# Mutations in a minibinder against acyl carrier protein

The target was acyl carrier protein from Burkholderiaceae.

Target sequence: MDDRHIWEALEAFVRQEAAVSSKRQITVDTSLTDDLGQTGDDADIFMERFFARFEVERGDYDFGRYFLMEGEGFLYHVVRKFILRKPHTFKRDALTVGMLCKAVSLGVWDSAAIKS

Starting binder sequence: STLYIILYILYSMGMSDKKVFRFLYRVYLDAGGDKKKAQELDKHRDSPIALMILIEEVDKLFEKILAKNEEENN

The two are predicted to dock like this:
Amino acid sequence: MDDRHIWEALEAFVRQEAAVSSKRQITVDTSLTDDLGQTGDDADIFMERFFARFEVERGDYDFGRYFLMEGEGFLYHVVRKFILRKPHTFKRDALTVGMLCKAVSLGVWDSAAIKS
Amino acid sequence: STLYIILYILYSMGMSDKKVFRFLYRVYLDAGGDKKKAQELDKHRDSPIALMILIEEVDKLFEKILAKNEEENN
């Protein structure tokens, strides 16, 4: 397995799409949201381009699990609380560059396999 | 139905079909929708047909959930 080639291609993609300075280090723990500021439409475009570039099947990928939605996120929380009667969740799962690398290796987004 | 009121609100906010699909995909899974069916629909997420199917599936789940909620309140 040549994970270096995957990582090099992925790092280049992340730097380009998230406009990461050449001076900043990107590691497996780098978070798309917390470290690279990917939210809303920017995050949606980033992930769309990621799936296309690396030919990764979307699998069980769910945007709202990882990223804040703009105004529509409030309506989702209202639906969740009052119709679905499910507990509040204010936390989103972190999406790191390491998780992207795992998804490339698997060829499909499997949230259980890439998370840990 | 309650779902069509929600759809009206979403489109009134200026949401595209793509964003509406994303919203309903989350709702479908959280409402107990079939994971494999959701994944298949997501493969065709740019298709108006896939969006219509997802709307119908969420509507069915909402009808069951709302009926159950009514039972619990009474």

Every structure and every effect on binding described here was predicted by computation, not measured.

## Arg26Lys and Glu71Asp

With the starting binder as the template, Arg26Lys and Glu71Asp together made predicted binding weaker. Arg26, in the binder's second helix, had rested against target Gly64, Met69 and Tyr76, whereas Glu71, in its fourth helix, had no steady partner. Lysine keeps arginine's charge but lacks its flat guanidinium group, so poorer packing was a plausible cause. The variant could not be placed reliably on the target, however, and neither mutation was tested alone.

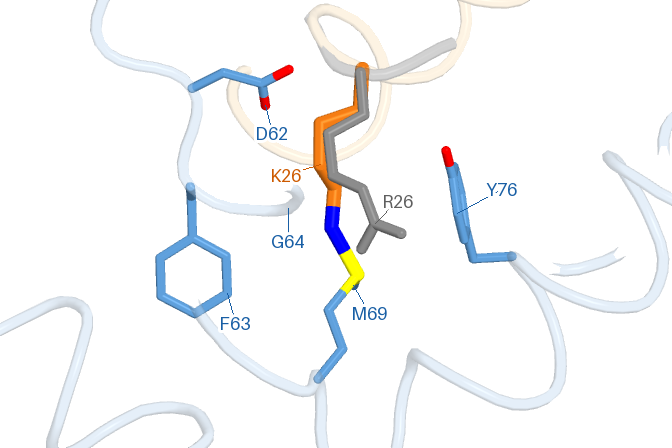
Arg26Lys near target Asp62, Gly64, Met69 and Tyr76, with the old side chain gray, the new one orange and target residues blue. Dashes in these pictures mark polar contacts in a single prediction; a bond that most other predictions lack is treated as absent in the text.

## Arg26Met and Ala31Tyr

Predicted binding was also weaker with Arg26Met and Ala31Tyr, both in helix 2. Methionine removed the charge and hydrogen-bond donors beside target Tyr76, while tyrosine added bulk where alanine had only grazed target Leu84. Either could have disturbed the fit, but the modelled complex was too uncertain to show how.

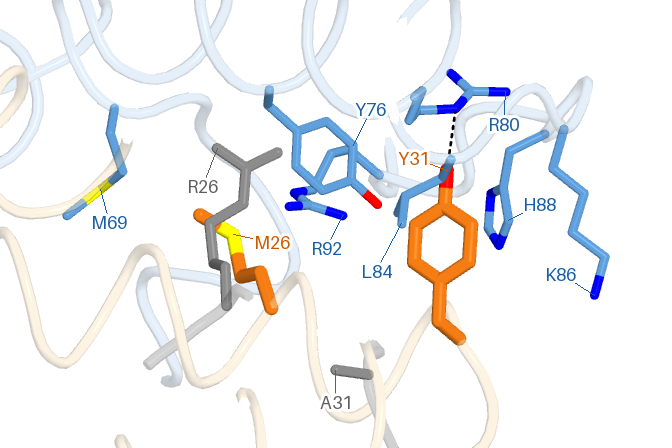
Arg26Met and Ala31Tyr with target Met69, Tyr76, Arg80 and Leu84.

## Ile9His, Arg26Trp and Asp30Tyr

A variant combining Ile9His, Arg26Trp and Asp30Tyr was predicted to bind more weakly. In the template, Ile9 of helix 1 lay against target Leu75, and Asp30 of helix 2 formed a salt bridge with target Arg80 and a hydrogen bond to target Tyr76. The mutations made position 9 more polar and replaced the charges at 26 and 30 with large rings. No dependable binding arrangement emerged, and their effects could not be separated.

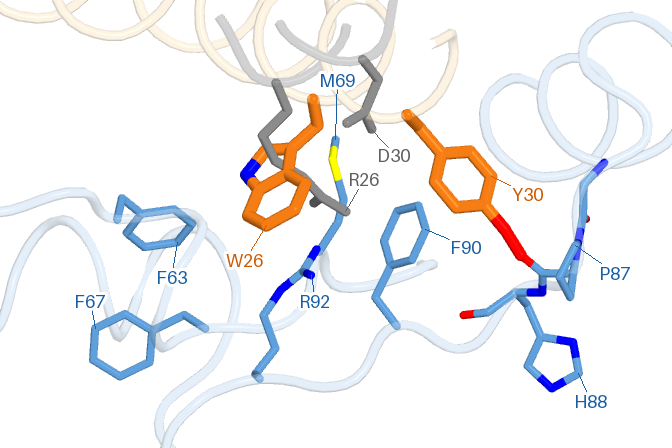
Asp30Tyr and Arg26Trp with target Phe63, Met69, Lys86 and Phe90.

## Phe62Met

Phe62Met, in helix 4, left predicted binding about the same. Methionine touched target Ile83 as phenylalanine had, and binder Ile65 and Leu66 gained contacts with target Leu84 and Ile83, respectively. This hydrophobic patch apparently did not require an aromatic ring. The template kept Phe62.

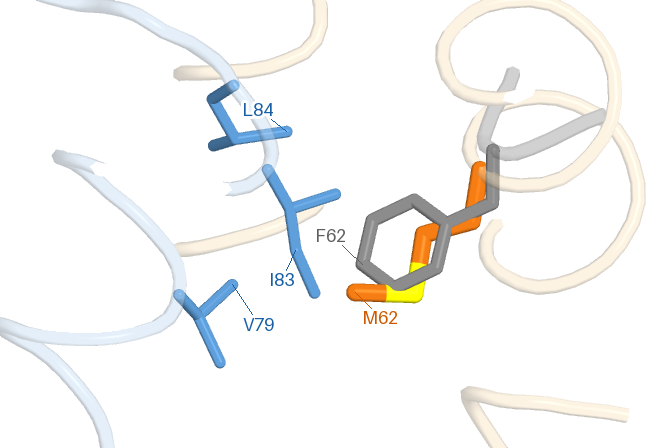
Phe62Met beside target Val79, Ile83 and Leu84.

## Arg26Lys and Asn69Ala

Pairing Arg26Lys with Asn69Ala weakened predicted binding. Asn69, in helix 4, had leaned on target Arg85 and donated a hydrogen bond to the backbone of target Ile83, which an alanine side chain cannot do. The new contacts were unresolved. Lys26 had again appeared in a poorer variant, but again its companion might have been responsible.

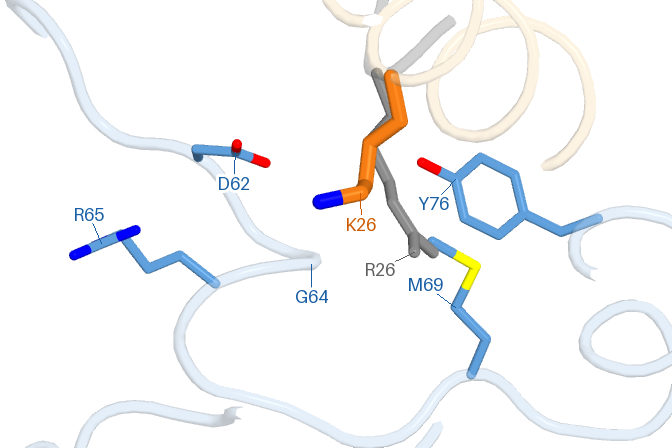
Arg26Lys with target Asp62, Gly64, Arg65, Met69 and Tyr76.

## Phe23Ile and Arg45Asp

Phe23Ile with Arg45Asp gave weaker predicted binding. Phe23, in helix 2, had packed against target Leu75 and Tyr76. Arg45, in a binder loop, had paired with target Glu48 while lying close to the like charge of target Arg58. Isoleucine may have covered the hydrophobic surface less well, and aspartate may have repelled Glu48, although the variant's position was too doubtful to confirm either idea.

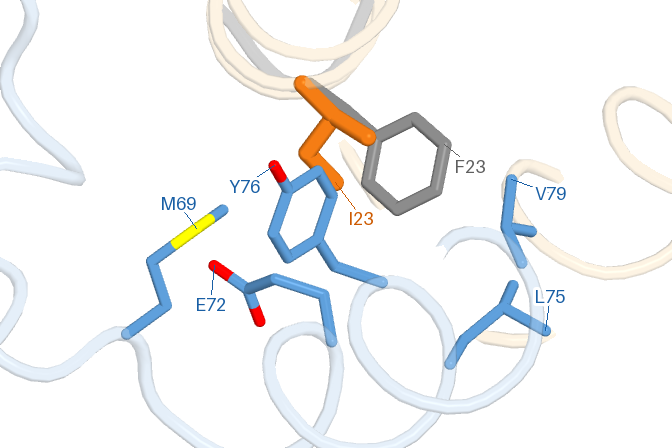
Phe23Ile, with the variant laid onto the template's pose, near target Met69, Leu75 and Tyr76.

## Phe23Tyr, Asp30Ile and Arg45Val

Binding was predicted to be weaker when Phe23Tyr, Asp30Ile and Arg45Val were made together. The nonpolar side chains at 30 and 45 could not preserve the salt bridges to target Arg80 and Glu48, and Tyr23 added a hydroxyl to a ring that had faced target Leu75. Without a trustworthy model of the complex, all remained possible causes.

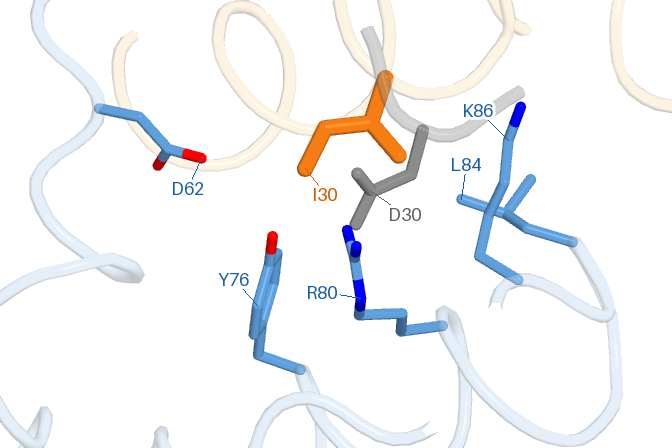
Asp30Ile with target Tyr76, Arg80, Leu84 and Lys86.

## Phe23Tyr and Asn73Phe

The Phe23Tyr and Asn73Phe variant had weaker predicted binding as well. Asn73, near the binder's C terminus, had only brushed target Arg85, so suspicion fell more naturally on the closely packed position 23. That remained an inference, since the mutations came together and the variant had no well-defined placement.

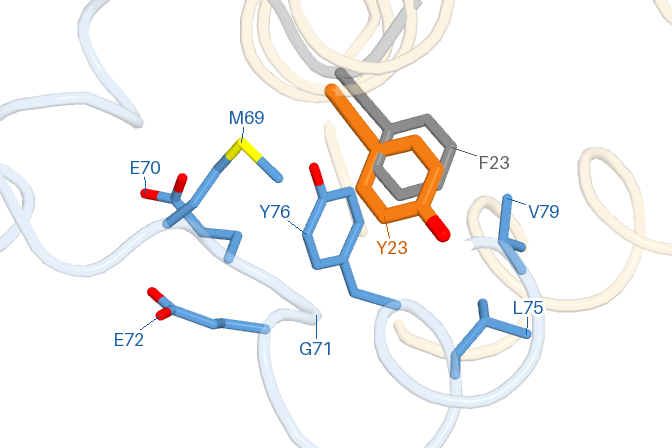
Phe23Tyr among target Met69, Glu72, Leu75, Tyr76 and Val79.

## Lys18Arg

Lys18Arg, in helix 2, made predicted binding stronger. Like lysine, arginine formed salt bridges with target Asp44 and Glu48, and its broader array of hydrogen-bond donors probably suited these neighboring carboxylates better. Binder Arg22 also gained a salt bridge to target Asp41, and binder Arg45 to target Asp44, though binder Asp46 came near the like charge of target Glu48. This variant became the template.

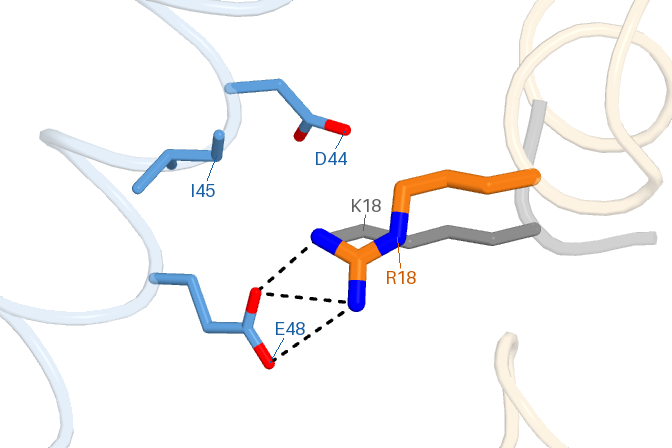
Lys18Arg beside target Asp44, Ile45 and Glu48.

## Tyr25Met

Against the new template, Tyr25Met weakened predicted binding. The tyrosine, in helix 2, had rested on target Asp62, whereas methionine made no lasting contact. A rigid ring seemed to hold that surface better than a flexible chain.

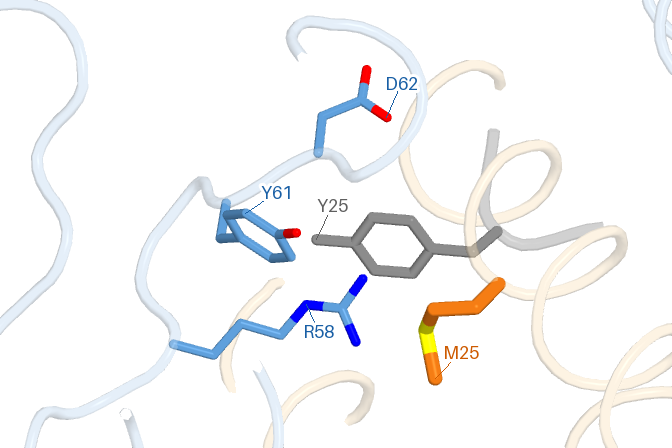
Tyr25Met with target Arg58, Tyr61 and Asp62.

## Met13Lys and Ala31Thr

Predicted binding became far weaker with Met13Lys and Ala31Thr. Met13, in helix 1, had only lightly touched target Gly71 and Glu72, as Ala31 had target Leu84. Such slight contacts did not explain so large a loss, and the variant yielded no reliable interface to inspect.

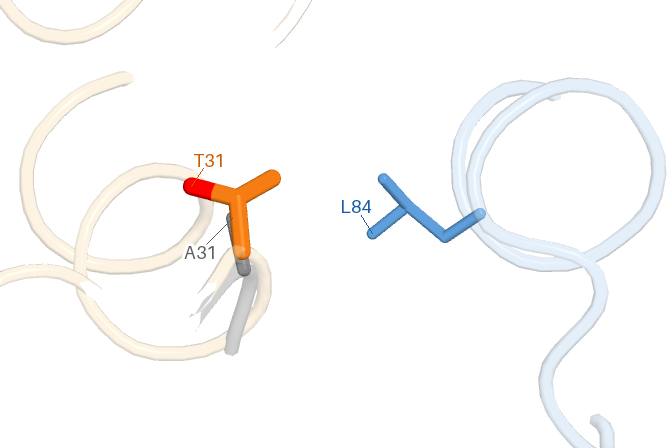
Ala31Thr next to target Leu84.

## Arg22Trp

Arg22Trp, in helix 2, led to weaker predicted binding. Arginine had formed salt bridges with target Asp41, Asp44 and Glu72 while lying against target Phe63. Tryptophan instead contacted target Phe51, Arg58 and Tyr61, and the salt bridge from binder Arg26 to target Asp62 also disappeared. The new packing apparently could not compensate for removing a positive charge from this acidic cluster.

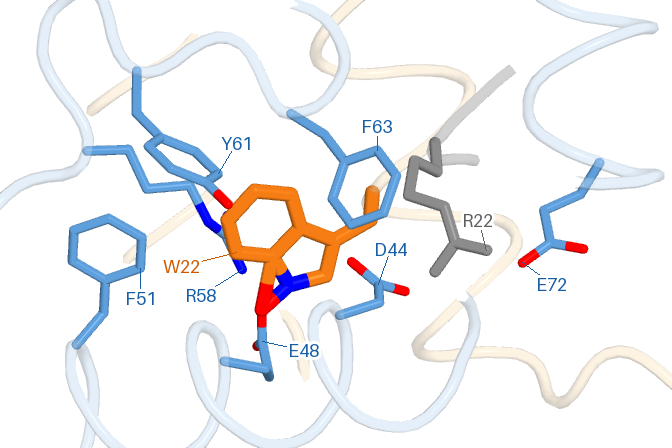
Arg22Trp with target Asp44, Phe51, Arg58, Tyr61, Phe63 and Glu72.

## Asp42Ala

With Asp42Ala, in helix 3, predicted binding was stronger. Aspartate had formed a salt bridge with target Arg58, which alanine scarcely reached. Elsewhere, binder Met13, Phe23 and Phe62 gained packing against target Glu72, Met69 and Val79, respectively. Removing a negative charge near a largely acidic surface may have let the binder settle more closely, outweighing the lost ion pair. Ala42 joined Arg18 in the template.

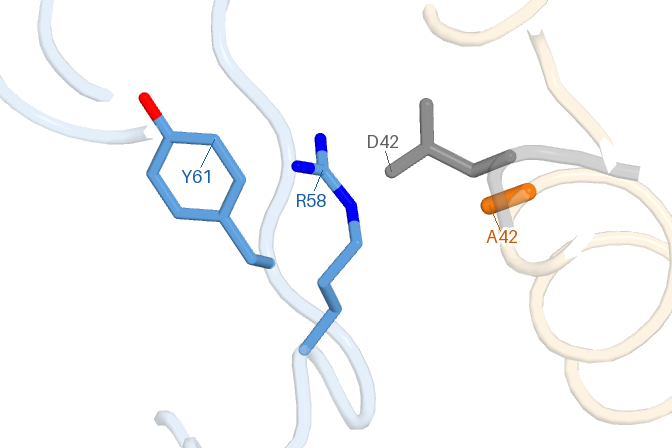
Asp42Ala near target Arg58 and Tyr61.

## Tyr25Phe and Arg45Tyr

Tyr25Phe and Arg45Tyr together strengthened predicted binding. Position 25 kept its ring, which shifted from target Asp62 to Asp60, while binder Arg26 gained packing against Asp62. Tyr45 gave up arginine's salt bridge with target Asp44, hydrogen-bonded to target Glu48 and still lay against target Arg58, now without charge repulsion. That relief may have helped, although neither mutation could be credited alone. Both were carried forward, despite binder Phe62 losing touch with target Val79.

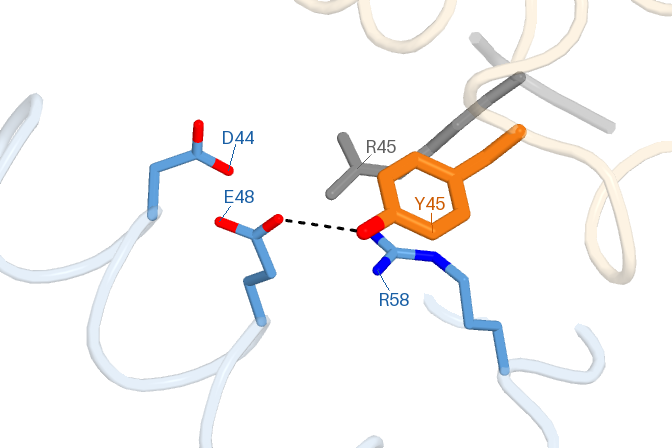
Arg45Tyr with target Asp44, Glu48 and Arg58.

## Arg26His, Asp30Glu and Gln39Arg

The variant carrying Arg26His, Asp30Glu and Gln39Arg was predicted to bind far more strongly. His26 preserved arginine's packing against target Asp62, Gly64, Met69 and Tyr76, along with the hydrogen bond to Tyr76. It lost a hydrogen bond to the Gly64 backbone and exchanged the Asp62 salt bridge for a hydrogen bond.

Glu30, a methylene longer than aspartate, no longer hydrogen-bonded to target Tyr76, but kept the salt bridge to target Arg80 and added another to target Lys86. In helix 3, Gln39 had merely touched target Gly59, whereas Arg39 paired with target Asp60. Better charge matching plausibly contributed, but the individual shares were unknown. All three mutations entered the template.

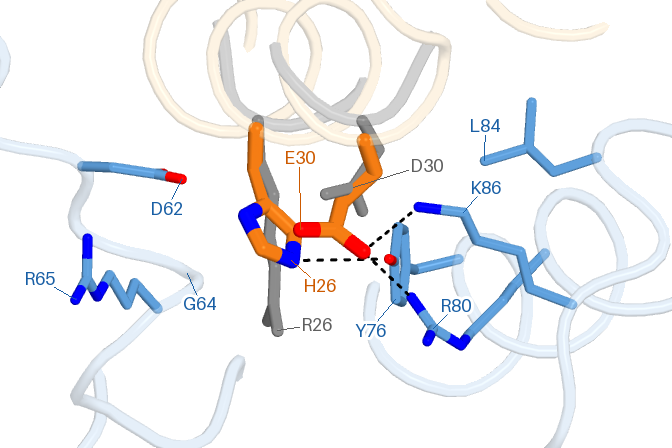
Arg26His and Asp30Glu with target Asp62, Gly64, Tyr76, Arg80 and Lys86.

## Arg18Lys and Phe62Tyr

Arg18Lys with Phe62Tyr made predicted binding far weaker. Lys18 retained the salt bridge to target Glu48 but lost arginine's packing there and its hold on the side chain and backbone of target Asp44. Tyr62 still met target Ile83 and also reached Val79. The earlier result for Lys18Arg alone pointed to position 18, although a cost from the new hydroxyl could not be excluded. The template was retained.

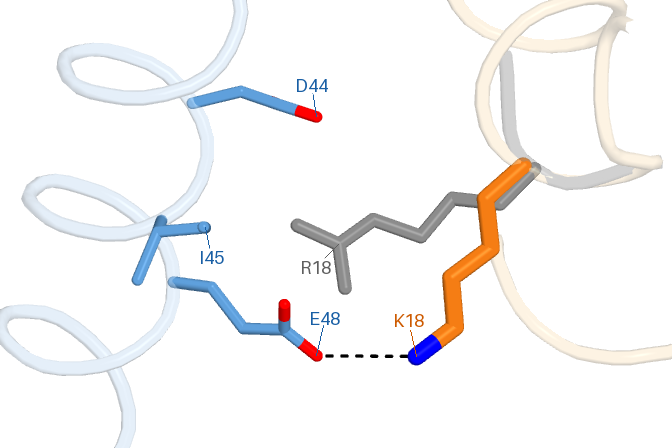
Arg18Lys beside target Asp44, Ile45 and Glu48.

## His26Arg, Arg39Gln and Ala42Asp

Far weaker predicted binding followed the reversions His26Arg, Arg39Gln and Ala42Asp. Arg26 and Asp42 regained salt bridges with target Asp62 and Arg58, respectively, but Gln39 lost hold of target Asp60, and Asp42 sat near the negative charge of target Glu48. Binder Met13, Phe23 and Phe25 also lost some packing. As with Asp42Ala, the result suggested that a salt bridge had to be weighed against its effect on the surrounding fit. None of the reversions was kept.

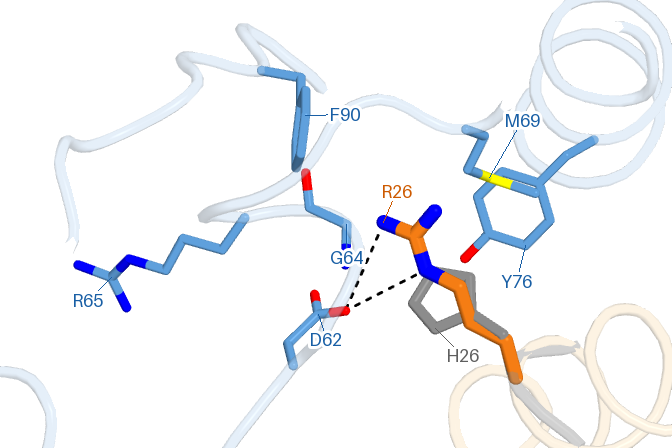
His26Arg, with the template laid onto the variant's pose, near target Asp62, Gly64, Met69 and Tyr76.

## The final design

The best design carried Lys18Arg, Tyr25Phe, Arg26His, Asp30Glu, Gln39Arg, Asp42Ala and Arg45Tyr. Its interface was modelled with confidence, and its predicted binding was far stronger than that of the starting binder.

Final sequence: STLYIILYILYSMGMSDRKVFRFLFHVYLEAGGDKKKARELAKHYDSPIALMILIEEVDKLFEKILAKNEEENN

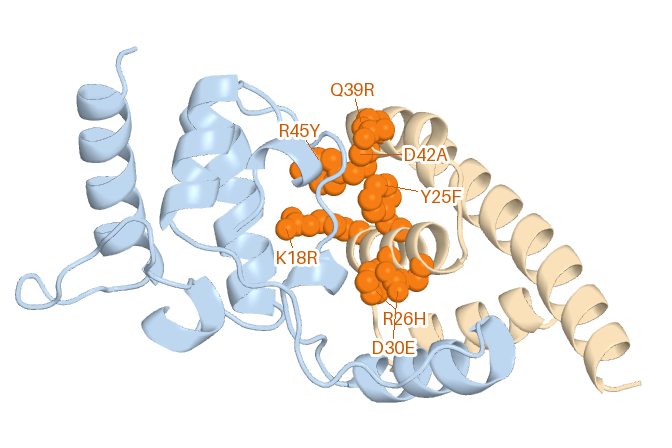
The whole final complex, with the target pale blue, the binder pale orange and side chains that differ from the start as orange spheres.

The predictions favored an interface centered on binder helix 2, with charges matched locally. Arginines at 18 and 22 served the target's acidic cluster of Asp41, Asp44, Glu48 and Glu72. Histidine at 26, glutamate at 30 and arginine at 39 were favored as a set, with histidine between target Asp62 and Tyr76, glutamate facing target Arg80 and Lys86, and arginine facing target Asp60. Near target Arg58, the preferred binder residues were neutral: alanine at 42 and tyrosine at 45, the latter tested together with phenylalanine at 25.

Hydrophobic side chains at binder positions 6, 9, 10, 23, 27, 62, 65 and 66 covered target Leu75, Tyr76, Val79 and Ile83, with either phenylalanine or methionine acceptable at 62. Single mutations argued against lysine at 18, tryptophan at 22, methionine in place of the ring at 25, and aspartate at 42. More tentatively, because they appeared only in combinations, the predictions disfavored isoleucine or tyrosine at 23, loss of the acid at 30, and lysine, methionine or tryptophan at 26.